# Mutating a nanobody against a molybdopterin synthase sulfur carrier subunit

The target is the molybdopterin synthase sulfur carrier subunit of seed plants.

Target sequence: MDKEVITKIESDDTSSVEIKVLLFARARELAGVPDLTLKMPSGSTTQKCMDELVLKFPSLEEVRCCVVLALNEEYTTDSAIVQHRDELAIIPPISGG

Starting nanobody, numbered sequentially along the chain: QVQLVESGGGLVQSGDSLRLSCTASGRTSDIVSTGWYRQAPGKRRELVADINNDGITNYADSVKGRFTISRDNTKDTVYLQMNSLKPEDTAVYYCNALLEIGPPDYWGKGTQVTVSS

Computed backbone of the complex, before any changes:
């Protein structure tokens, strides 16, 4: 049994990224969780992340057209590239307003 | 819930090595990645290195070739071996755990690393 103390030193393991998705308001209700970690190919856009979320939680289709996206607490578009350990917020409109 | 405890920080000379340890406790089976961030005064906290459940590692460009992250699954402990330390590595180093489901706020309290010239 080899110990994990001797692990890879390679700098070339950026083929995928892990991001934290934060789900707010109706999106949280529809998905049933407040957040999740999403593994995506390196170079994925926020749009691709939303596509993957809808595959995992088909009910999110209800709000897909209307959500505002934020990366690391800054509003963004559907074409931004996500980076490893980014936090992507899915913010649907507030229905009580 | 997960608790993270760092150790191994200190004051060293330029060119020296240090090894940081981060031991996780609580519901550690939900952890998908563990990593090290650092924050120098007046700067934003930045990812230094992390390692996921598959053993895949990521490193900041500024530390590649000098720092090595590793994991001991039998102790829920992640290590950061820091070689060839430079004054610009001076920072508080924080351990972080990324869970499959759960807020991204699982942080240790930090350990100071100071590298004098």
């Amino acid at each position: 049994m080899d110990k994990e103390v001797i692990t890879k030193i390679e700098s070339d393991d950026t083929s995928s990224v892990e991001i934290k998705v934060l789900l707010f308001a109706r999106a949280r209700e529809l998905a049933g969780v407040p957040d999740l970690t999403l593994k995506m190919p390196s170079g994925s856009t926020t749009q691709k992340c939303m596509d993957e979320l809808v595959l995992k939680f088909p009910s999110l289709e209800e709000v897909r057209c209307c959500v505002v996206l934020a990366l690391n607490e800054e509003y963004t578009t559907d074409s931004a590239i996500v980076q490893h350990r980014d936090e992507l917020a899915i913010i649907p409109p507030i229905s009580g307003g | 819930q997960v608790q993270l405890v760092e150790s191994g920080g200190g004051l060293v000379q330029s060119g020296d090595s240090l090894r940081l340890s981060c031991t996780a406790s609580g519901r550690t089976s939900d952890i998908v990645s563990t990593g090290w961030y650092r924050q120098a005064p007046g700067k934003r906290r930045e990812l230094v290195a992390d390692i996921n459940n598959d053993g895949i590692t990521n490193y900041a460009d500024s530390v590649k070739g000098r720092f090595t992250i590793s994991r001991d699954n039998t102790k829920d402990t992640v290590y950061l071996q820091m070689n060839s330390l430079k004054p610009e590595d001076t920072a508080v180093y924080y351990c972080n755990a990324l869970l499959e489901i759960g807020p991204p706020d699982y942080w240790g309290k930090g350990t100071q690393v100071t590298v004098s010239s």

All structures and effects described here come from a structural model, and are plausible predictions that have not been verified experimentally.

## Round 1: threonine 34 to isoleucine

Isoleucine at this CDR1 position was predicted to be neutral, so the starting design was kept. Both side chains only grazed the target's Arg85, offering the extra hydrophobic bulk little to grip. The binder shifted, and its Ile56 lost contact with target Asp13.

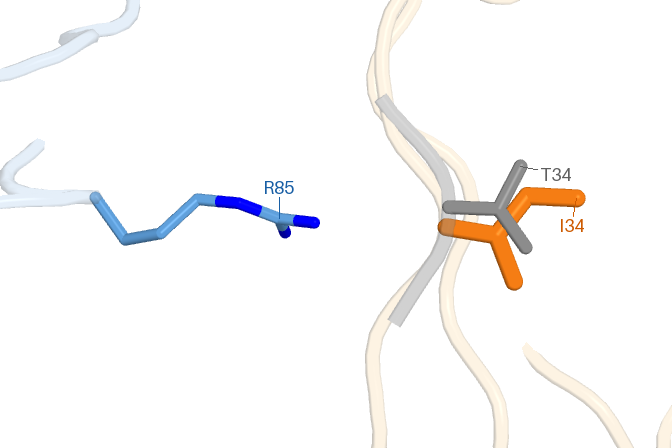
Threonine 34 to isoleucine near target Arg85, with the old side chain gray, the new one orange and target residues blue. Dashes in these pictures mark polar contacts in a single prediction; some don't hold up in repeat predictions, and the text doesn't count them.

## Round 2: serine 33 to asparagine, aspartate 50 to glutamine

This pair was strongly disfavored by the calculation, which found no reliable binding mode. In CDR1, Ser33 had hydrogen-bonded to target Glu18. In CDR2, Asp50 had hydrogen-bonded to target His84 and formed a salt bridge with Arg85. Neutral glutamine cannot supply that charge, although either mutation could have been responsible.

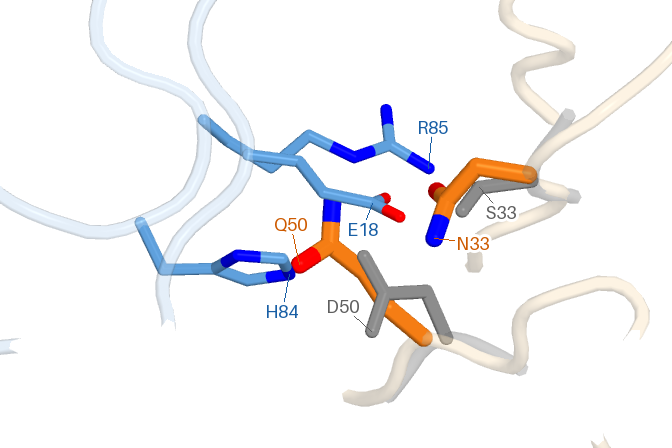
Serine 33 to asparagine and aspartate 50 to glutamine, overlaid on the earlier pose beside target Glu18, His84 and Arg85.

## Round 3: threonine 34 to serine, leucine 98 to glutamate

These mutations ranked far lower and left the placement uncertain. Binder Thr34 had made little contact, but Leu98 in CDR3 had rested against target Lys20, Thr37 and Arg85. Lysine and arginine have long hydrocarbon stems, which may suit leucine better than a partly buried carboxylate.

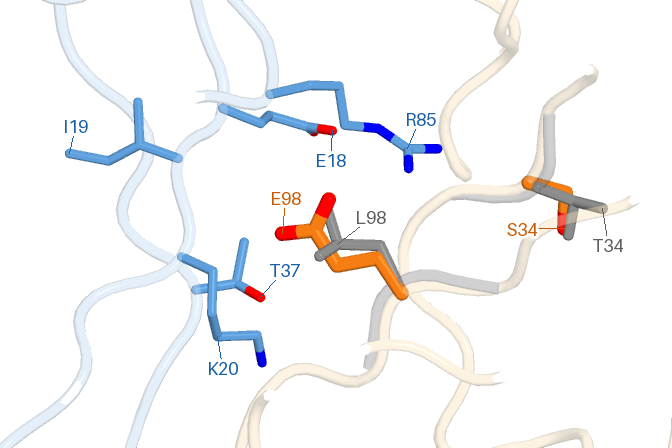
Threonine 34 to serine and leucine 98 to glutamate, overlaid on the earlier pose near target Lys20, Thr37 and Arg85.

## Round 4: aspartate 54 to serine, isoleucine 101 to valine

The variant was predicted to bind much more weakly, without a convincing pose. Serine removed the charge that had paired CDR2 with target Lys39, while valine shortened a CDR3 side chain that had touched target Val33. Either loss may have mattered.

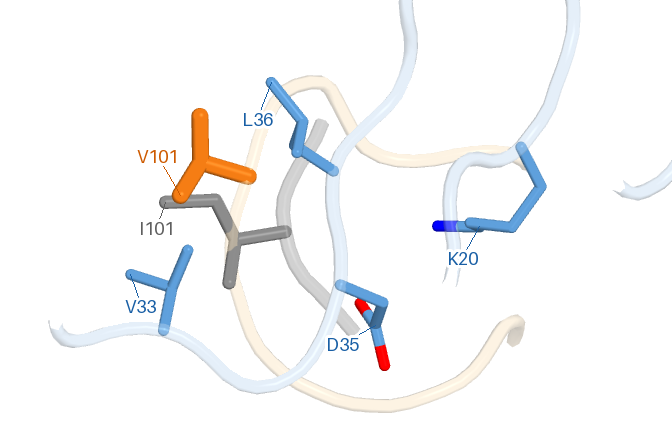
Isoleucine 101 to valine near target Val33, Asp35 and Leu36.

## Round 5: aspartate 54 to glutamate, asparagine 58 to tyrosine

These CDR2 mutations were predicted to be beneficial, and both entered the best design so far. Glu54 preserved the salt bridge to target Lys39. Tyr58 gave up asparagine's hydrogen bond to target His84 but still lay against it, and the broad ring may have made a better partner. Elsewhere, binder Ser33 gained a hydrogen bond to target Arg85, while Asp50 lost its packing there. The two mutations' contributions could not be separated.

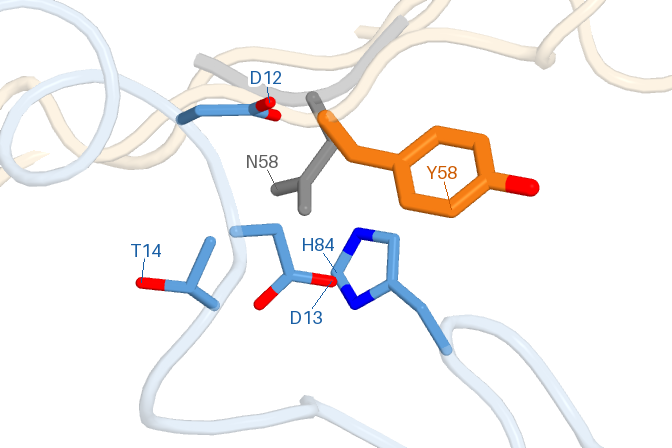
Asparagine 58 to tyrosine beside target Asp12, Asp13 and His84.

## Round 6: leucine 98 to asparagine, glycine 102 to glutamate

The calculation heavily disfavored this CDR3 pair and could not place the binder with confidence. Asparagine replaced leucine's nonpolar contact surface with a polar amide. Glutamate added a side chain where the Gly102 backbone had hydrogen-bonded to target Lys20 and Asp35, possibly disturbing that close approach.

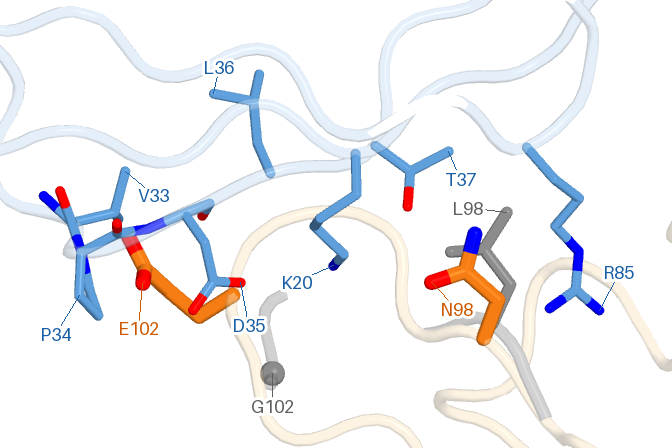
Leucine 98 to asparagine and glycine 102 to glutamate, overlaid on the earlier pose near target Lys20, Asp35, Thr37 and Arg85.

## Round 7: glycine 35 to histidine, glutamate 100 to phenylalanine

Much weaker binding was predicted for this combination, and no dependable pose emerged. Gly35 in CDR1 had only brushed target Arg85, and Glu100 in CDR3 had bonded backbone to backbone with target Thr37. Phenylalanine could in principle keep that bond, so the old contacts did not explain the result.

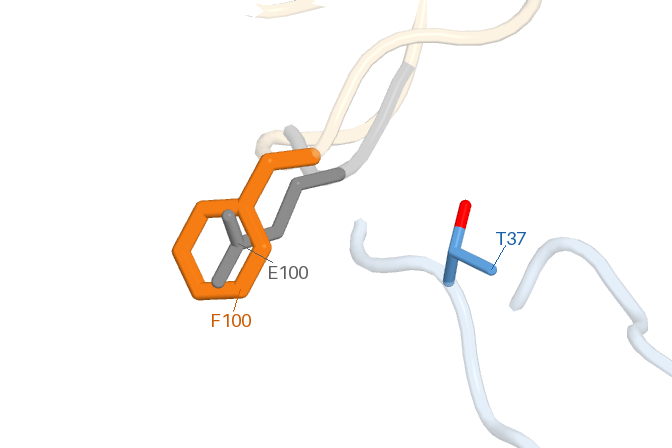
Glutamate 100 to phenylalanine, overlaid on the earlier pose beside target Thr37.

## Round 8: tyrosine 58 to serine

With serine here, the design ranked lower than the best design so far. Tyrosine had lain against target His84, whereas serine scarcely reached it. This single mutation suggested that the ring's contact surface was useful.

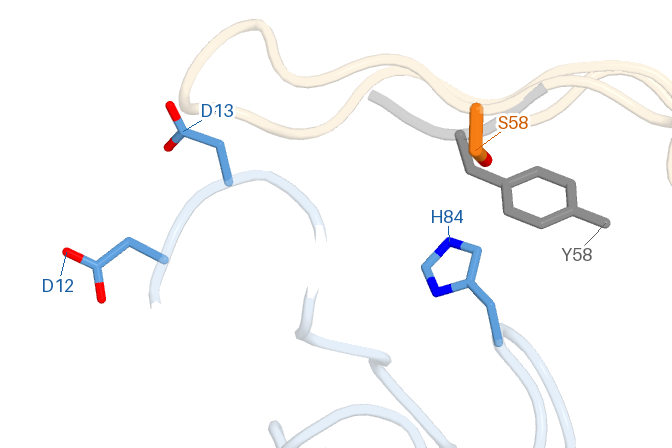
Tyrosine 58 to serine near target Asp12, Asp13 and His84.

## Round 9: threonine 57 to isoleucine, glycine 102 to histidine

Together these were predicted to be highly deleterious, and the binder's position became uncertain. Thr57 in CDR2 had made only slight contact with target Ser11. Histidine may have crowded the binder's backbone bonds to target Lys20 and Asp35, though its effect was not isolated.

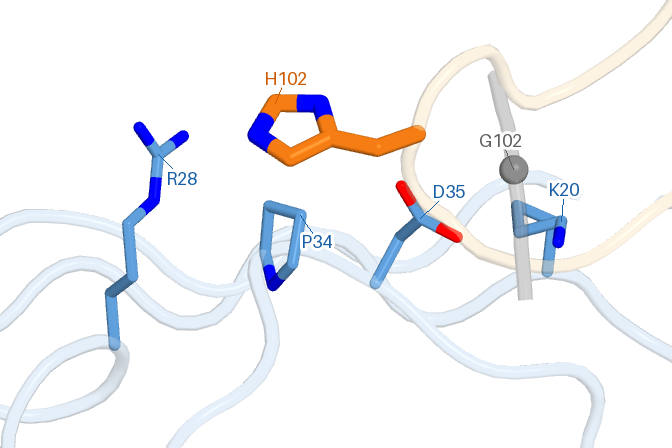
Glycine 102 to histidine, overlaid on the earlier pose near target Lys20, Pro34 and Asp35.

## Round 10: tyrosine 58 to aspartate, tyrosine 59 to phenylalanine

This CDR2 variant ranked far lower, with no trustworthy pose. Binder Tyr59 had lacked a steady contact, so suspicion fell on position 58. Aspartate removed the ring next to target His84 and brought negative charge near the target's Asp12 and Asp13.

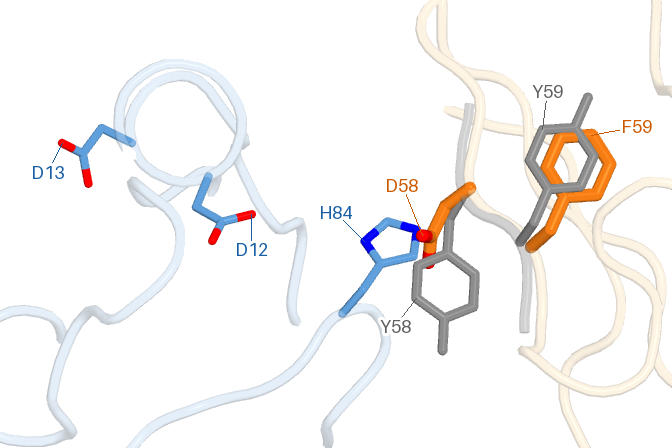
Tyrosine 58 to aspartate and tyrosine 59 to phenylalanine near target Asp12, Asp13 and His84.

## Round 11: serine 33 to lysine, glutamate 100 to lysine

The two lysines were disfavored by the calculation, and the binder adopted a different pose. Lys33 traded serine's hydrogen bond to target Arg85 for one to the target's Lys56 backbone, and leaned on Phe57. Binder Lys100 kept the backbone bond to target Thr37, touched Leu36 and formed a salt bridge with Asp35. These new contacts apparently did not compensate for the rearrangement.

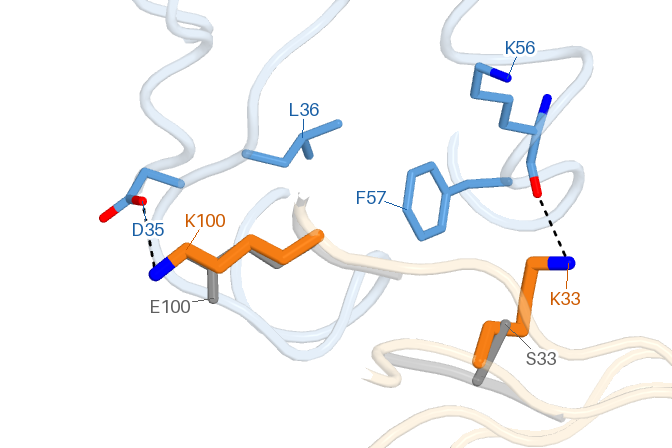
Serine 33 to lysine and glutamate 100 to lysine near target Asp35, Leu36, Lys56 and Phe57, with the old binder overlaid on the new pose.

## Round 12: tyrosine 59 to tryptophan

The tryptophan variant was predicted to bind more tightly and became the best design so far. Where tyrosine had made no lasting contact, Trp59 lay along target Glu10, Ser11 and Asp12, and bonded backbone to backbone with Glu10. Its larger ring probably helped extend the interface onto this segment. Binder Leu47 also gained packing against target Ile9, while binder Ser33 added a backbone hydrogen bond to target Arg85 and Asp50 regained its packing there.

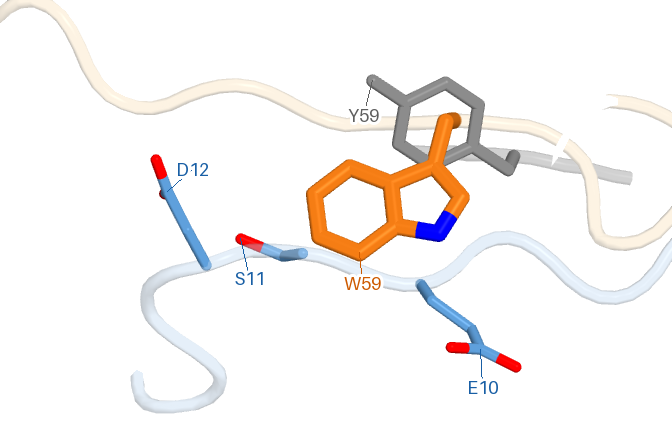
Tyrosine 59 to tryptophan beside target Glu10, Ser11 and Asp12.

## Round 13: valine 32 to alanine, tyrosine 58 to asparagine

This pair ranked much lower. Position 32 in CDR1 only skimmed target Glu18 and Thr37 with either residue. Tyr58 had by now been contacting target Ile9, Ser11 and His84 and hydrogen-bonding to the Ser16 backbone, but asparagine retained only His84. The pose shifted, and binder Ser33 switched from target Arg85 to Glu18. Losing the ring was the likelier cause.

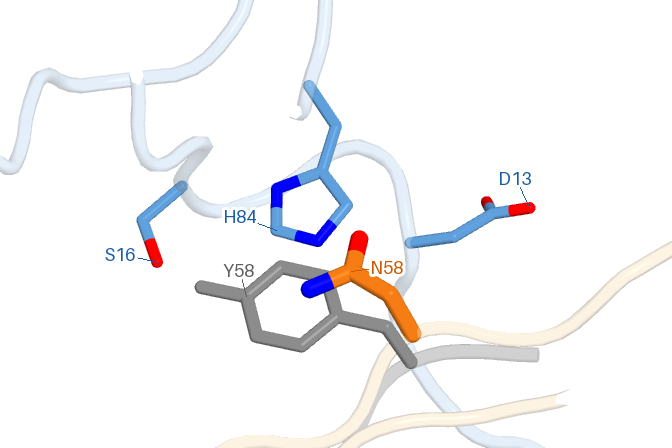
Tyrosine 58 to asparagine near target Asp13, Ser16 and His84, with the old binder overlaid on the new pose.

## Round 14: glycine 102 to glutamate

On its own, this mutation was predicted to be strongly deleterious. Glutamate touched target Pro34 but lost glycine's backbone bonds to Lys20 and Asp35. Binder Leu99 and Glu100 also lost backbone bonds, to target Lys20 and Thr37 respectively, and a new salt bridge from binder Asp105 to target Lys20 did not make up for them. CDR3 seemed to need glycine's compactness or flexibility, which may also account for rounds 6 and 9.

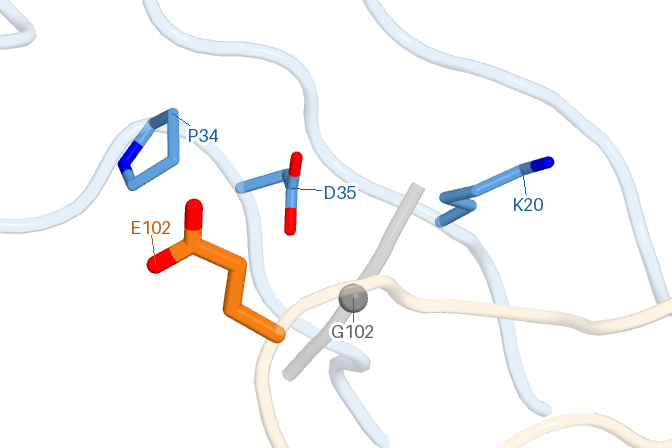
Glycine 102 to glutamate beside target Lys20, Pro34 and Asp35.

## Round 15: serine 33 to tyrosine

The calculation strongly disfavored tyrosine here and gave no credible pose. Serine had held target Arg85 through both its backbone and its hydroxyl. A bulky ring probably did not fit, consistent with the lower ranks of the variants carrying asparagine or lysine here.

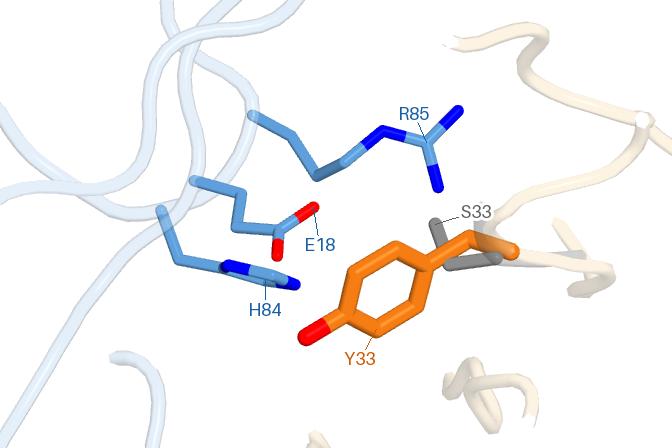
Serine 33 to tyrosine near target Glu18, His84 and Arg85.

## Round 16: alanine 97 to leucine

Leucine at this CDR3 position ranked higher and was kept. Like alanine, it hardly reached target Arg85, but binder Val32 gained packing against target Glu18. Direct contacts did not explain the gain; leucine may have steadied the neighboring loops.

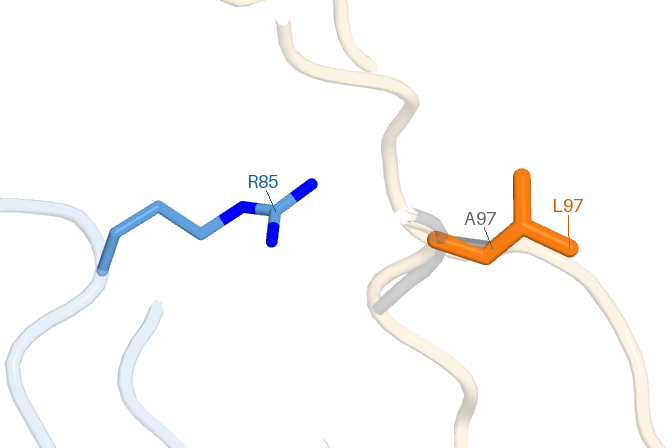
Alanine 97 to leucine near target Arg85.

## The final design

The best design overall carried Glu54, Tyr58, Trp59 and Leu97. It ranked far higher than the starting nanobody and had a confidently predicted interface.

Final sequence: QVQLVESGGGLVQSGDSLRLSCTASGRTSDIVSTGWYRQAPGKRRELVADINNEGITYWADSVKGRFTISRDNTKDTVYLQMNSLKPEDTAVYYCNLLLEIGPPDYWGKGTQVTVSS

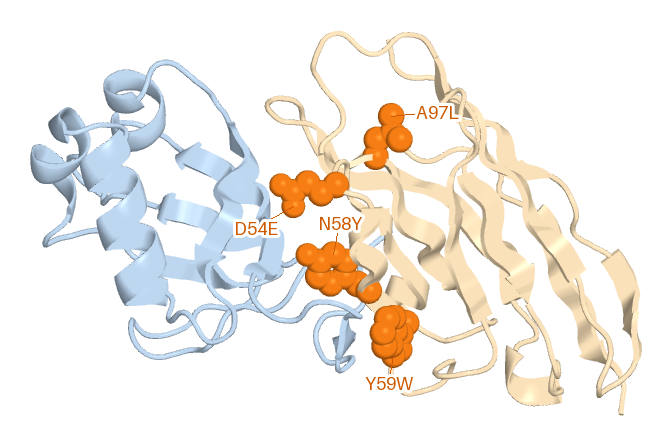
The final complex, with the target pale blue, the binder pale orange and the mutated side chains shown as orange spheres.

## What this target wants from a binder

The predictions favored a polar network around target His84 and Arg85, built from the binder's small Ser33, acidic Asp50, Tyr37 and Asn96. They also favored an acidic binder residue at 54, facing target Lys39. Large aromatics at binder positions 58 and 59 suited the target's Ile9 to Asp12 segment, with Tyr58 also reaching His84.

In CDR3, the model preferred leucine at 97 and glycine at 102, with backbone bonds from positions 99, 100 and 102 holding target Lys20, Asp35 and Thr37. Nonpolar Leu98 covered target Glu18, Lys20, Thr37 and Arg85, although the evidence for positions 50, 54 and 98 came only from paired mutations.

The predictions argued against bulk at binder position 33, replacing Gly102 and shrinking Tyr58, and more tentatively against removing the charges at 50 and 54 or making 98 polar.